User: A phenylalanine on a strand of the HU family DNA-binding protein from Fusobacterium lies among several others, in the site this three-helix minibinder is modelled against.

Target: MDKKSFINLYSKLSEKKMYKQEASKDVEVLLETVTELLEKGETVKFLNVGSFSILERKPRVISNPATRERMKIYPKKTVKFIPSKKVQEKLK

Starting binder: SKKRVIRVLKRLAKAAENLVKEIEKDVKDGKSKKEIMKKVGALEFMIALGLATYQYIEEKLEEDEKKKKKELKEVYEKLKELKDRVDKILKKLS

The two are predicted to dock like this:
Amino acid sequence: MDKKSFINLYSKLSEKKMYKQEASKDVEVLLETVTELLEKGETVKFLNVGSFSILERKPRVISNPATRERMKIYPKKTVKFIPSKKVQEKLK
Amino acid sequence: SKKRVIRVLKRLAKAAENLVKEIEKDVKDGKSKKEIMKKVGALEFMIALGLATYQYIEEKLEEDEKKKKKELKEVYEKLKELKDRVDKILKKLS
Repeated sequence: MDKKSFINLYSKLSEKKMYKQEASKDVEVLLETVTELLEKGETVKFLNVGSFSILERKPRVISNPATRERMKIYPKKTVKFIPSKKVQEKLK
Repeated sequence: SKKRVIRVLKRLAKAAENLVKEIEKDVKDGKSKKEIMKKVGALEFMIALGLATYQYIEEKLEEDEKKKKKELKEVYEKLKELKDRVDKILKKLS
């Protein structure tokens, strides 16, 4: 499930009908806590629920338009979720 | 802040409960297995987020923060209950 889709779902599920901006802030808090846990190891598993891991992407080289210097940019690390085996199998 | 994290965790648990209620209703309404399983996948994600957040904040609480510890225990028990309710649904879906 991607972040944007989850923010939309979480907003709709909130009892007091939360605006997307508020929902986005809550989701960032949750993902930040997961990211901090993952810094101690590469995977956090919850039996029969699922697991989180960090996706690392290769750095990209771009030209800084202001300075014309070449610079490496590192994409923001993202959190990947893997659902339980039962759910994966039933989602085909 | 610890207070903010706990507040968000409580909101997440409530949203997860509402999703379980939707799943239970979808089953009664005869919705397709595919539609139901998409919501079950989202619920597993929400429960996992909740458990990770619980683990994160539990180890940061001091011994004298009894109110926060009580709130965390209540959320943990709620997440466990929601998982059990969905597991019953998964058994019904062949």

How do they meet?

Reply: That residue is target Phe52, which forms a hydrophobic surface with Phe6, Phe46 and Phe81. Binder helix 2 covers it, while helix 1 lies against the target's helices. All structures and binding effects here are computed from modelled interfaces, not measured.

User: The first step is M37K, in binder helix 2, where Met37 rests on target Val87, Lys90 and Leu91. Would you keep it or drop it?

Reply: Keep it; predicted binding improves. Lys37 still touches Leu91 and hydrogen-bonds to the backbone of target Lys90 and Lys92. Its amine probably suits the exposed carbonyls at that helix end. This becomes the working design.

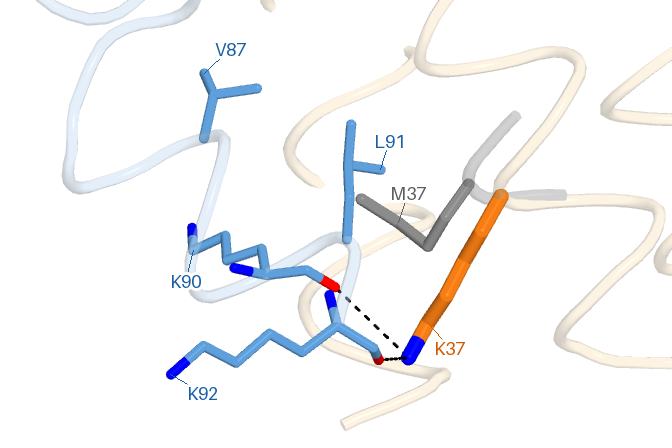
M37K near target Val87, Lys90, Leu91 and Lys92, with the old side chain gray, the new orange and target residues blue. Each close-up shows one of several predicted models, with close polar atoms joined by dashes; only those that persist from model to model count as bonds in the text.

User: Next come V5I, R11K and K83F. In helix 1, Val5 grazes target Val29 and Thr33, and Arg11 salt-bridges target Glu22 and Asp26. In helix 3, Lys83 touches target Asn48 and Val49. Does this variant bind less well?

Reply: Yes, less well by prediction, so it is dropped. Ile5 meets Thr33, and Lys11 keeps both bridges and adds target Met18. Phe83 loses a hydrogen bond to the Asn48 backbone, a possible cause that this step doesn't isolate.

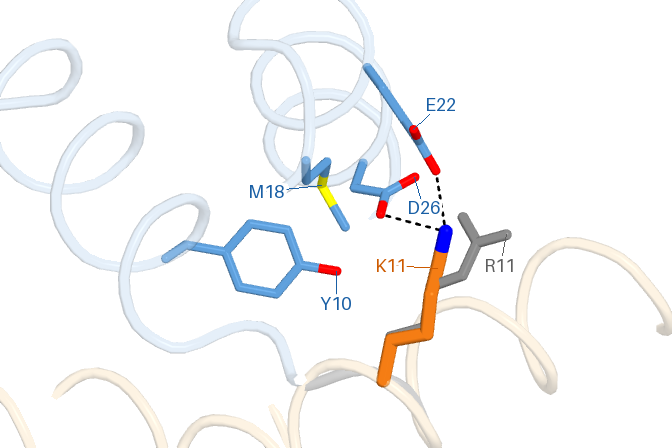
R11K beside target Met18, Glu22 and Asp26.

User: Take K37Q, E44Q and E59H, in helix 2. Lys37 holds the target's backbone, Glu44 touches target Val87, and Glu59 pairs with target Lys40. Is this predicted to be the better binder?

Reply: No, predicted worse. Gln44 keeps Val87, but Gln37 loses the backbone hydrogen bonds and His59 has no lasting contact. Either polar loss could contribute.

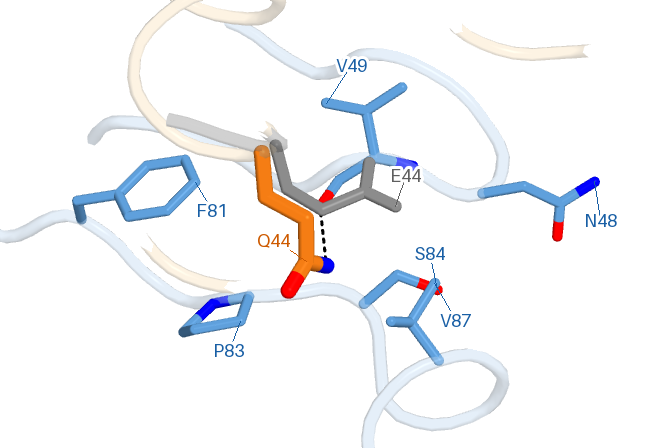
E44Q near target Val49, Ser84 and Val87.

User: Consider A42D, A48G and K91D. In helix 2, Ala42 touches target Met1, and Ala48 target Phe52 and Phe81; Lys91 in helix 3 has no regular partner. Is affinity gained or lost?

Reply: Neither, as modelled, so the working design stays. Gly48 only skims the phenylalanines, while Asp42 adds target Leu9 and Asp91 salt-bridges target Lys90. Gains and losses may cancel.

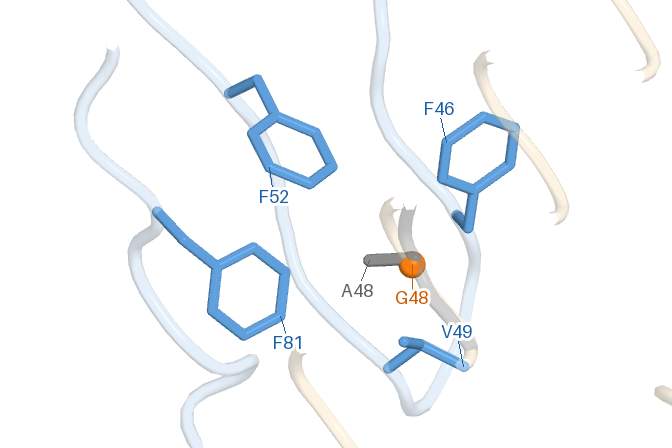
A48G among target Phe46, Val49, Phe52 and Phe81.

User: Would R11K alone, replacing the arginine that bridges target Glu22 and Asp26, make the binder better?

Reply: Probably not; predicted binding looks unchanged, and it isn't adopted. Lysine makes both bridges, so either positive side chain seems adequate. That points to V5I, K83F or the combination for the second step's loss.

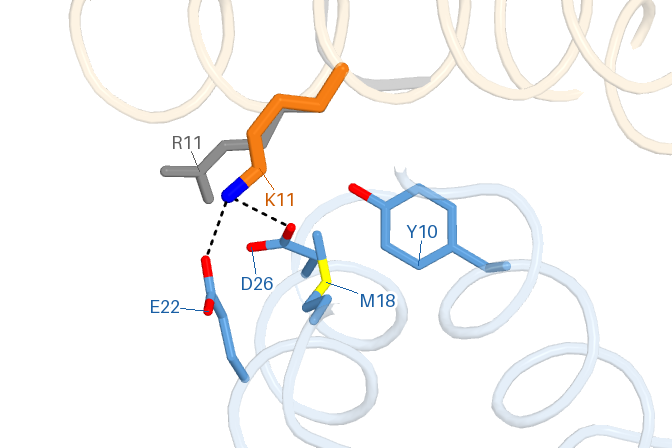
R11K facing target Tyr10, Glu22 and Asp26.

User: Say whether A48G alone raises binding, given that Ala48 sits against target Phe52 and Phe81.

Reply: It doesn't; it sharply lowers predicted binding. Gly48 merely brushes target Lys45 and Phe46, and binder Phe45 loses target Phe52. Removing the methyl probably leaves a gap and loosens the helix. The accompanying mutations may have compensated in the fourth step.

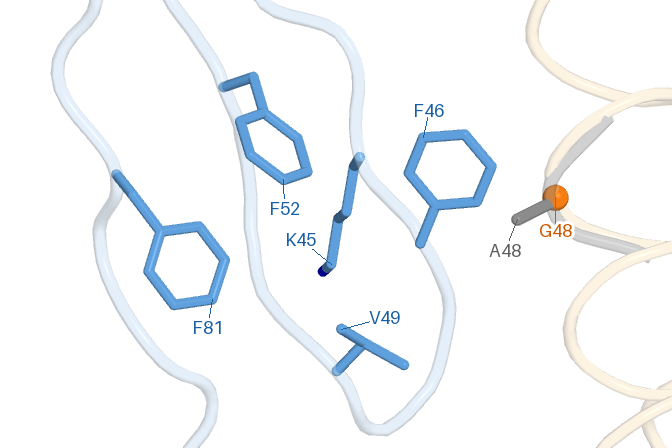
A48G with target Lys45, Phe46, Phe52 and Phe81.

User: Now V5S, A48V and L51F. Val5 grazes target Val29 and Thr33, Ala48 meets target Phe52 and Phe81, and Leu51 in helix 2 lies on target Phe46. Keep or drop?

Reply: Drop it; predicted binding suffers badly. Ser5 skims Val29, Phe51 stays on Phe46, and Val48 adds target Phe46, Val49 and Gly50, but binder Ala52 loses Phe46. Extra bulk may shift the helix, though no single mutation can be blamed.

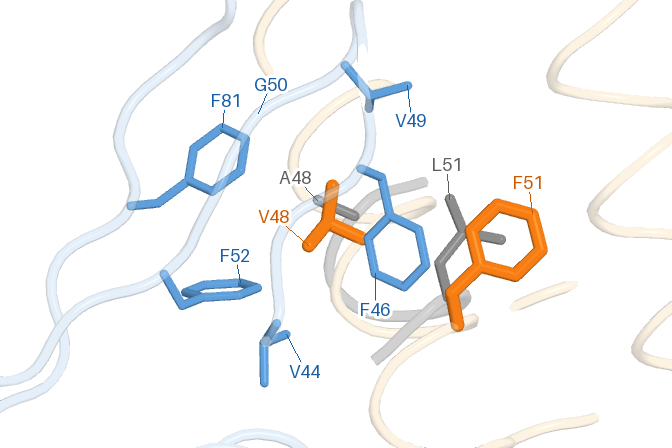
A48V and L51F against target Phe46, Val49, Phe52 and Phe81.

User: Next are R11K, L19Y and E44Y. Arg11 bridges target Glu22 and Asp26, Leu19 in helix 1 touches target Leu13, and Glu44 touches target Val87. Does this bind less well than the working design?

Reply: No, it is predicted to bind better, and all three join M37K in the working design. Lys11 keeps its bridges, Tyr19 adds target Leu9, and Tyr44 adds target Val49. Binder Leu90 also gains target Val87 and Leu91. Since R11K alone is neutral, one or both tyrosines probably help by covering more hydrophobic surface.

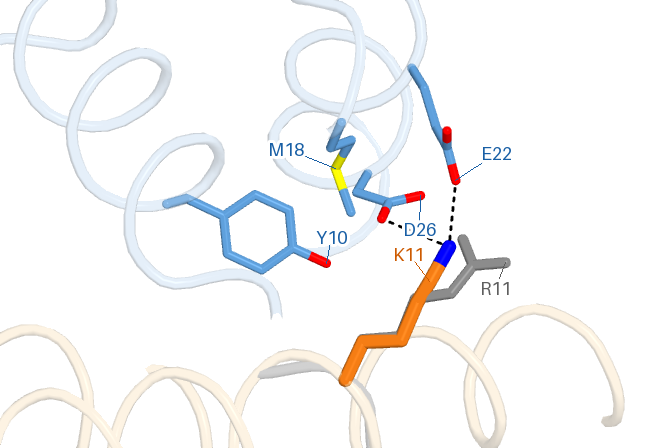
R11K near target Tyr10, Met18, Glu22 and Asp26.

User: Binder Glu59 now sits near the like charge of target Glu42. Is the E59R variant predicted to be the better binder?

Reply: No, predicted comparable, so Glu59 stays. Arg59 turns the repulsion into a salt bridge, but water may screen these charges enough that it matters little.

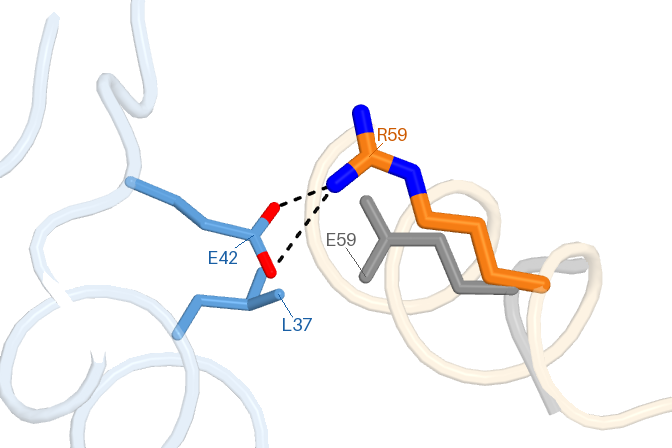
E59R beside target Leu37 and Glu42.

User: Take A48G, L51F and L90F. Ala48 meets target Phe52 and Phe81, Leu51 target Phe46, and Leu90 in helix 3 target Val87, Lys90 and Leu91. Does affinity rise or fall?

Reply: Predicted affinity falls steeply. Phe51 keeps Phe46 and Phe90 adds target Lys86, but Gly48 makes only glancing contacts and binder Leu49 loses target Leu30. Glycine is the likeliest cause, given its effect alone, though the others may contribute.

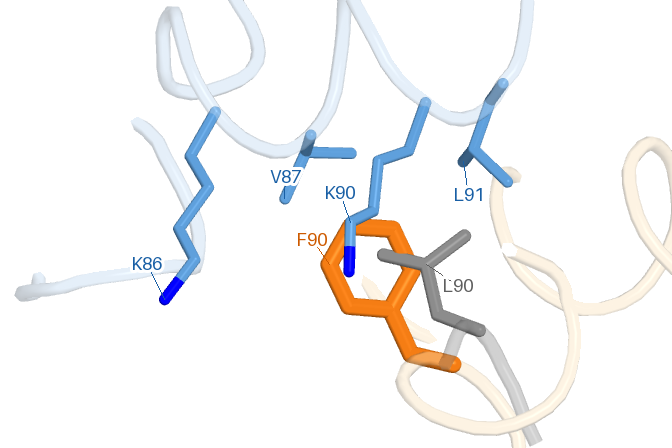
L90F near target Lys86, Val87, Lys90 and Leu91.

User: Would R4L, K37W and L51Y make the binder better? Arg4 in helix 1 touches target Val29, Lys37 holds target Leu91 and the Lys92 backbone, and Leu51 meets target Phe46.

Reply: Probably not; it looks far worse in the prediction. Leu4 and Tyr51 keep their partners, while Trp37 moves onto target Lys86, Val87 and Lys90 without the backbone bond. That loss, or a bulky ring at binder position 51, may be responsible.

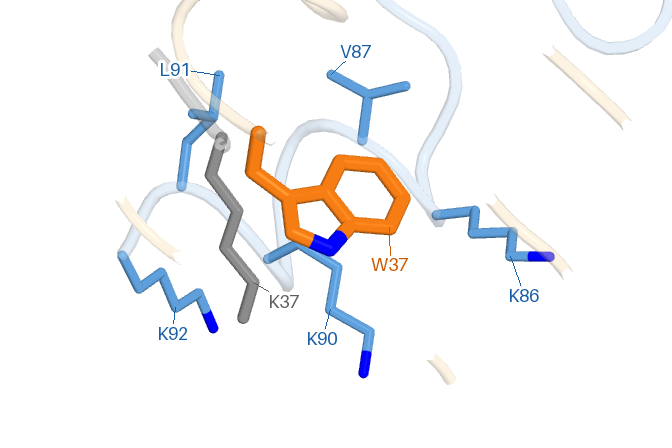
K37W with target Lys86, Val87, Lys90, Leu91 and Lys92.

User: Ala52, in binder helix 2, rests on target Phe46 and Phe52. Say whether A52V raises binding.

Reply: It doesn't; computed binding drops. Val52 keeps both and reaches target Val34, but binder Gln55 loses its hydrogen bond to target Glu42. A branched side chain may fit this space, and the helix, less comfortably than alanine.

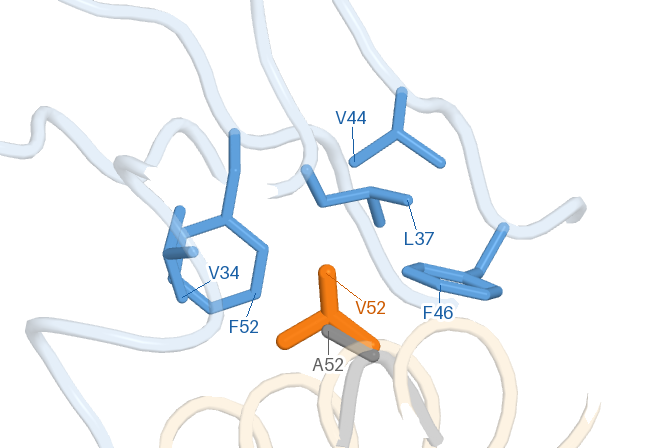
A52V among target Val34, Phe46 and Phe52.

User: Now Y19I, K37S and K83Y. Tyr19 covers target Leu9 and Leu13, Lys37 holds target Leu91 and Lys92, and Lys83 touches target Asn48 and Val49. Would you keep them?

Reply: Drop them; predicted binding suffers. Ile19 keeps both leucines and Tyr83 hydrogen-bonds to the Asn48 backbone, but Ser37 hardly reaches Leu91, and binder Leu90 loses target Val87 and Leu91. A looser hold on the target's last helix is a plausible reason.

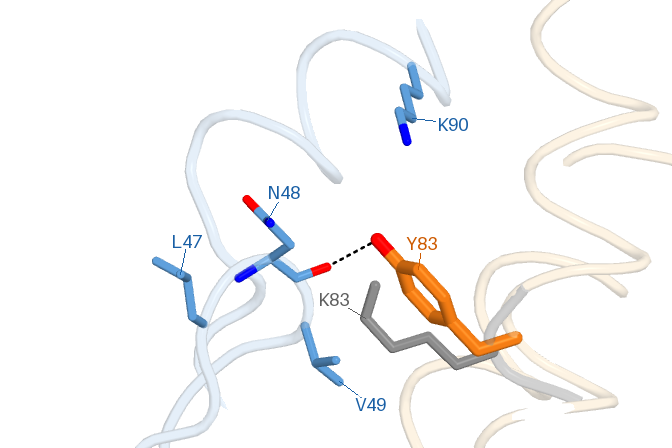
K83Y beside target Leu47, Asn48 and Val49.

User: Consider K11R, Y19F and E59Q. Lys11 bridges target Glu22 and Asp26, Tyr19 covers target Leu9 and Leu13, and Glu59 neighbours target Glu42. Does this bind less well?

Reply: No, just as well by prediction, and the working design stays. Arg11 and Phe19 keep those contacts, and Gln59 hydrogen-bonds to Glu42. The hydroxyl of binder Tyr19 seems dispensable, at least in this combination.

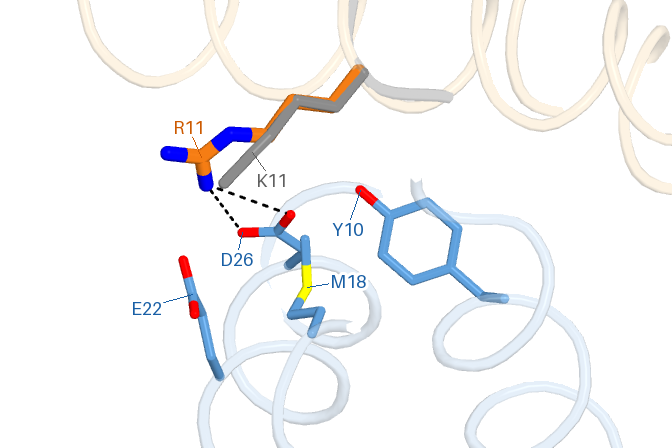
K11R facing target Tyr10, Glu22 and Asp26.

User: Thr53, in binder helix 2, touches target Leu30 and hydrogen-bonds to target Thr33. Is the T53E variant predicted to be better?

Reply: No, predicted comparable, so it isn't carried forward. Glu53 lies against both and keeps a hydrogen bond to Thr33, apparently doing the same job as threonine.

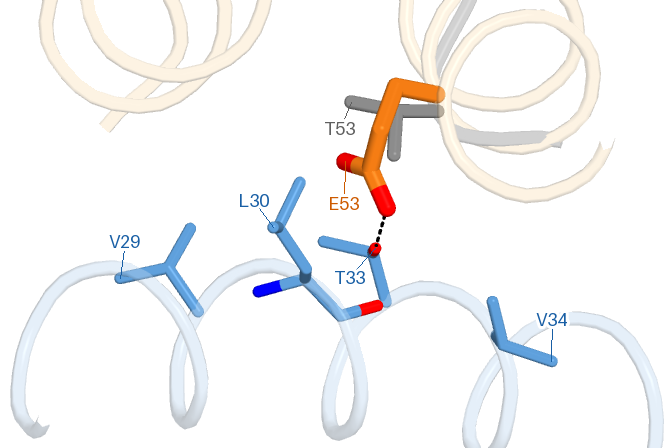
T53E beside target Leu30 and Thr33.

User: Next are R4M, A42L and K60S. Arg4 touches target Val29, Ala42 grazes target Met1 and Leu9, and Lys60 in helix 2 sits near target Lys40. Is affinity gained or lost?

Reply: Neither is expected, and none is kept. Leu42 settles onto Met1 and Leu9, Met4 only brushes Val29, and Ser60 removes a like-charge pairing without finding a partner. These positions may contribute little, or their effects may offset.

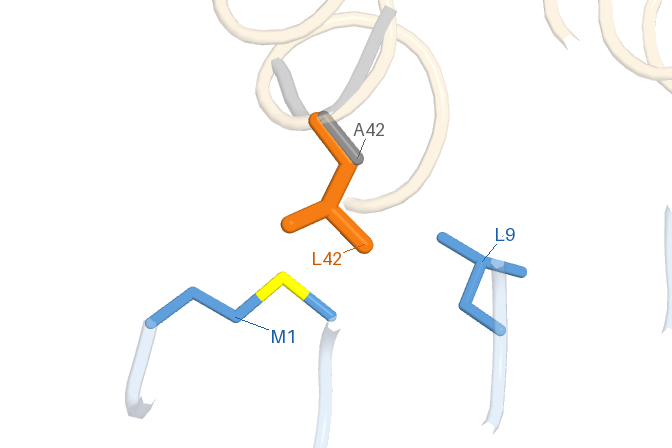
A42L against target Met1 and Leu9.

User: Would R4Q alone, where Arg4 leans on target Val29, make the binder better?

Reply: Probably not; modelled binding looks unchanged, so Arg4 stays. Gln4 scarcely reaches Val29, which suggests that this contact carries little weight.

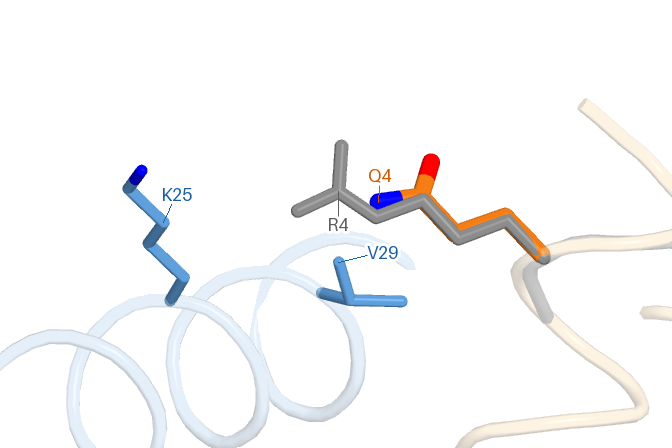
R4Q near target Lys25 and Val29.

User: Ala15, in binder helix 1, touches target Tyr10 and Leu13. Say whether A15L raises binding.

Reply: It doesn't; predicted binding is flat, and Ala15 stays. Leu15 has the same partners, while binder Lys11 gains target Tyr10 and loses its bridge to target Glu22. There seems to be room for bulk here, but no reward.

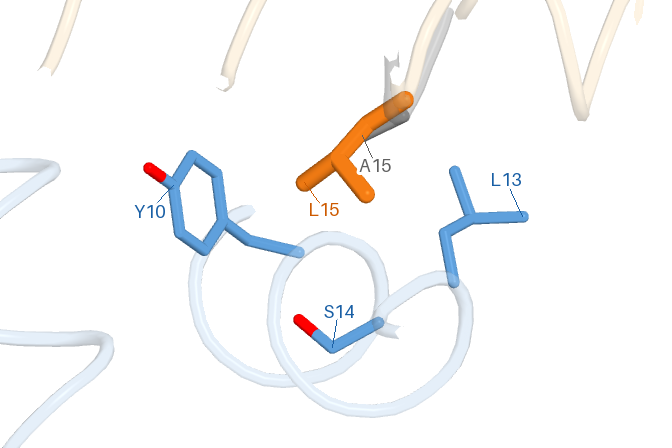
A15L beside target Tyr10, Leu13 and Ser14.

User: Tyr56, in binder helix 2, lies on target Thr33, Glu36 and Leu37, hydrogen-bonding to Glu36. Would you keep Y56R or drop it?

Reply: Either way; predicted binding doesn't shift, so Tyr56 stays. Arg56 covers the same residues and salt-bridges Glu36. Its long chain and charged tip probably stand in for the ring and hydroxyl.

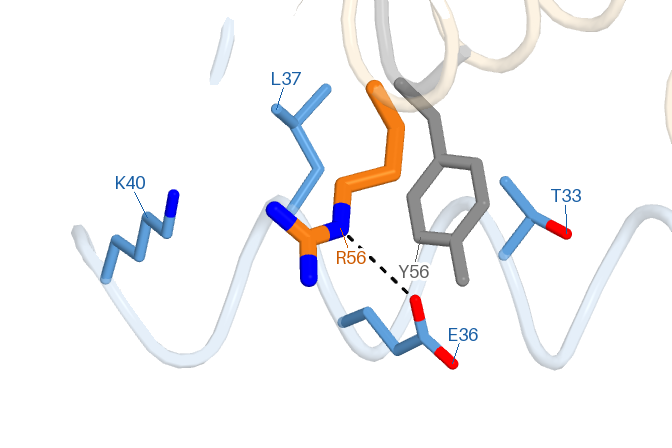
Y56R with target Thr33, Glu36, Leu37 and Lys40.

User: Which design comes out best overall?

Reply: The working design carrying R11K, L19Y, M37K and E44Y. It is predicted to bind far better than the start, and its interface is modelled with confidence.

Final binder: SKKRVIRVLKKLAKAAENYVKEIEKDVKDGKSKKEIKKKVGALYFMIALGLATYQYIEEKLEEDEKKKKKELKEVYEKLKELKDRVDKILKKLS

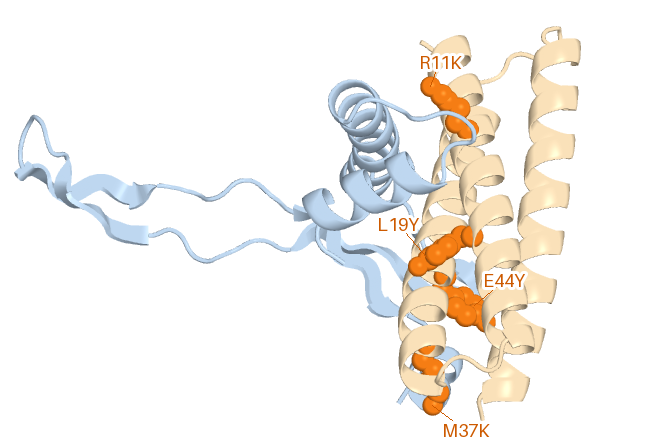
The final complex, with the target pale blue, the binder pale orange and side chains that differ from the start as orange spheres.

User: What does this target want from a binder?

Reply: The predictions favor a closely fitted hydrophobic helix across the target's phenylalanines. Binder Phe45, Met46 and Leu49 supply large side chains there, though no step tests them, and alanine suits positions 48 and 52. Avoid valine at 52 and glycine at 48, which is tolerated in only one combination. Valine at 48 and aromatic rings at 51 are suspect too, although they appear only alongside other mutations.

Around that core, the predictions favor lysine at binder position 37, reaching the backbone at the target's C-terminus. They also favor tyrosines at 19 and 44, introduced together, the first over target Leu9 and Leu13 and the second over target Val49 and Val87; phenylalanine seems to serve at 19 as well. Either lysine or arginine at binder position 11 matches target Glu22 and Asp26. Binder positions 53 and 56 accept side chains that combine packing with a polar bond, while the changes tried at 4, 15, 42, 59 and 60 show no predicted gain, even when they add a contact.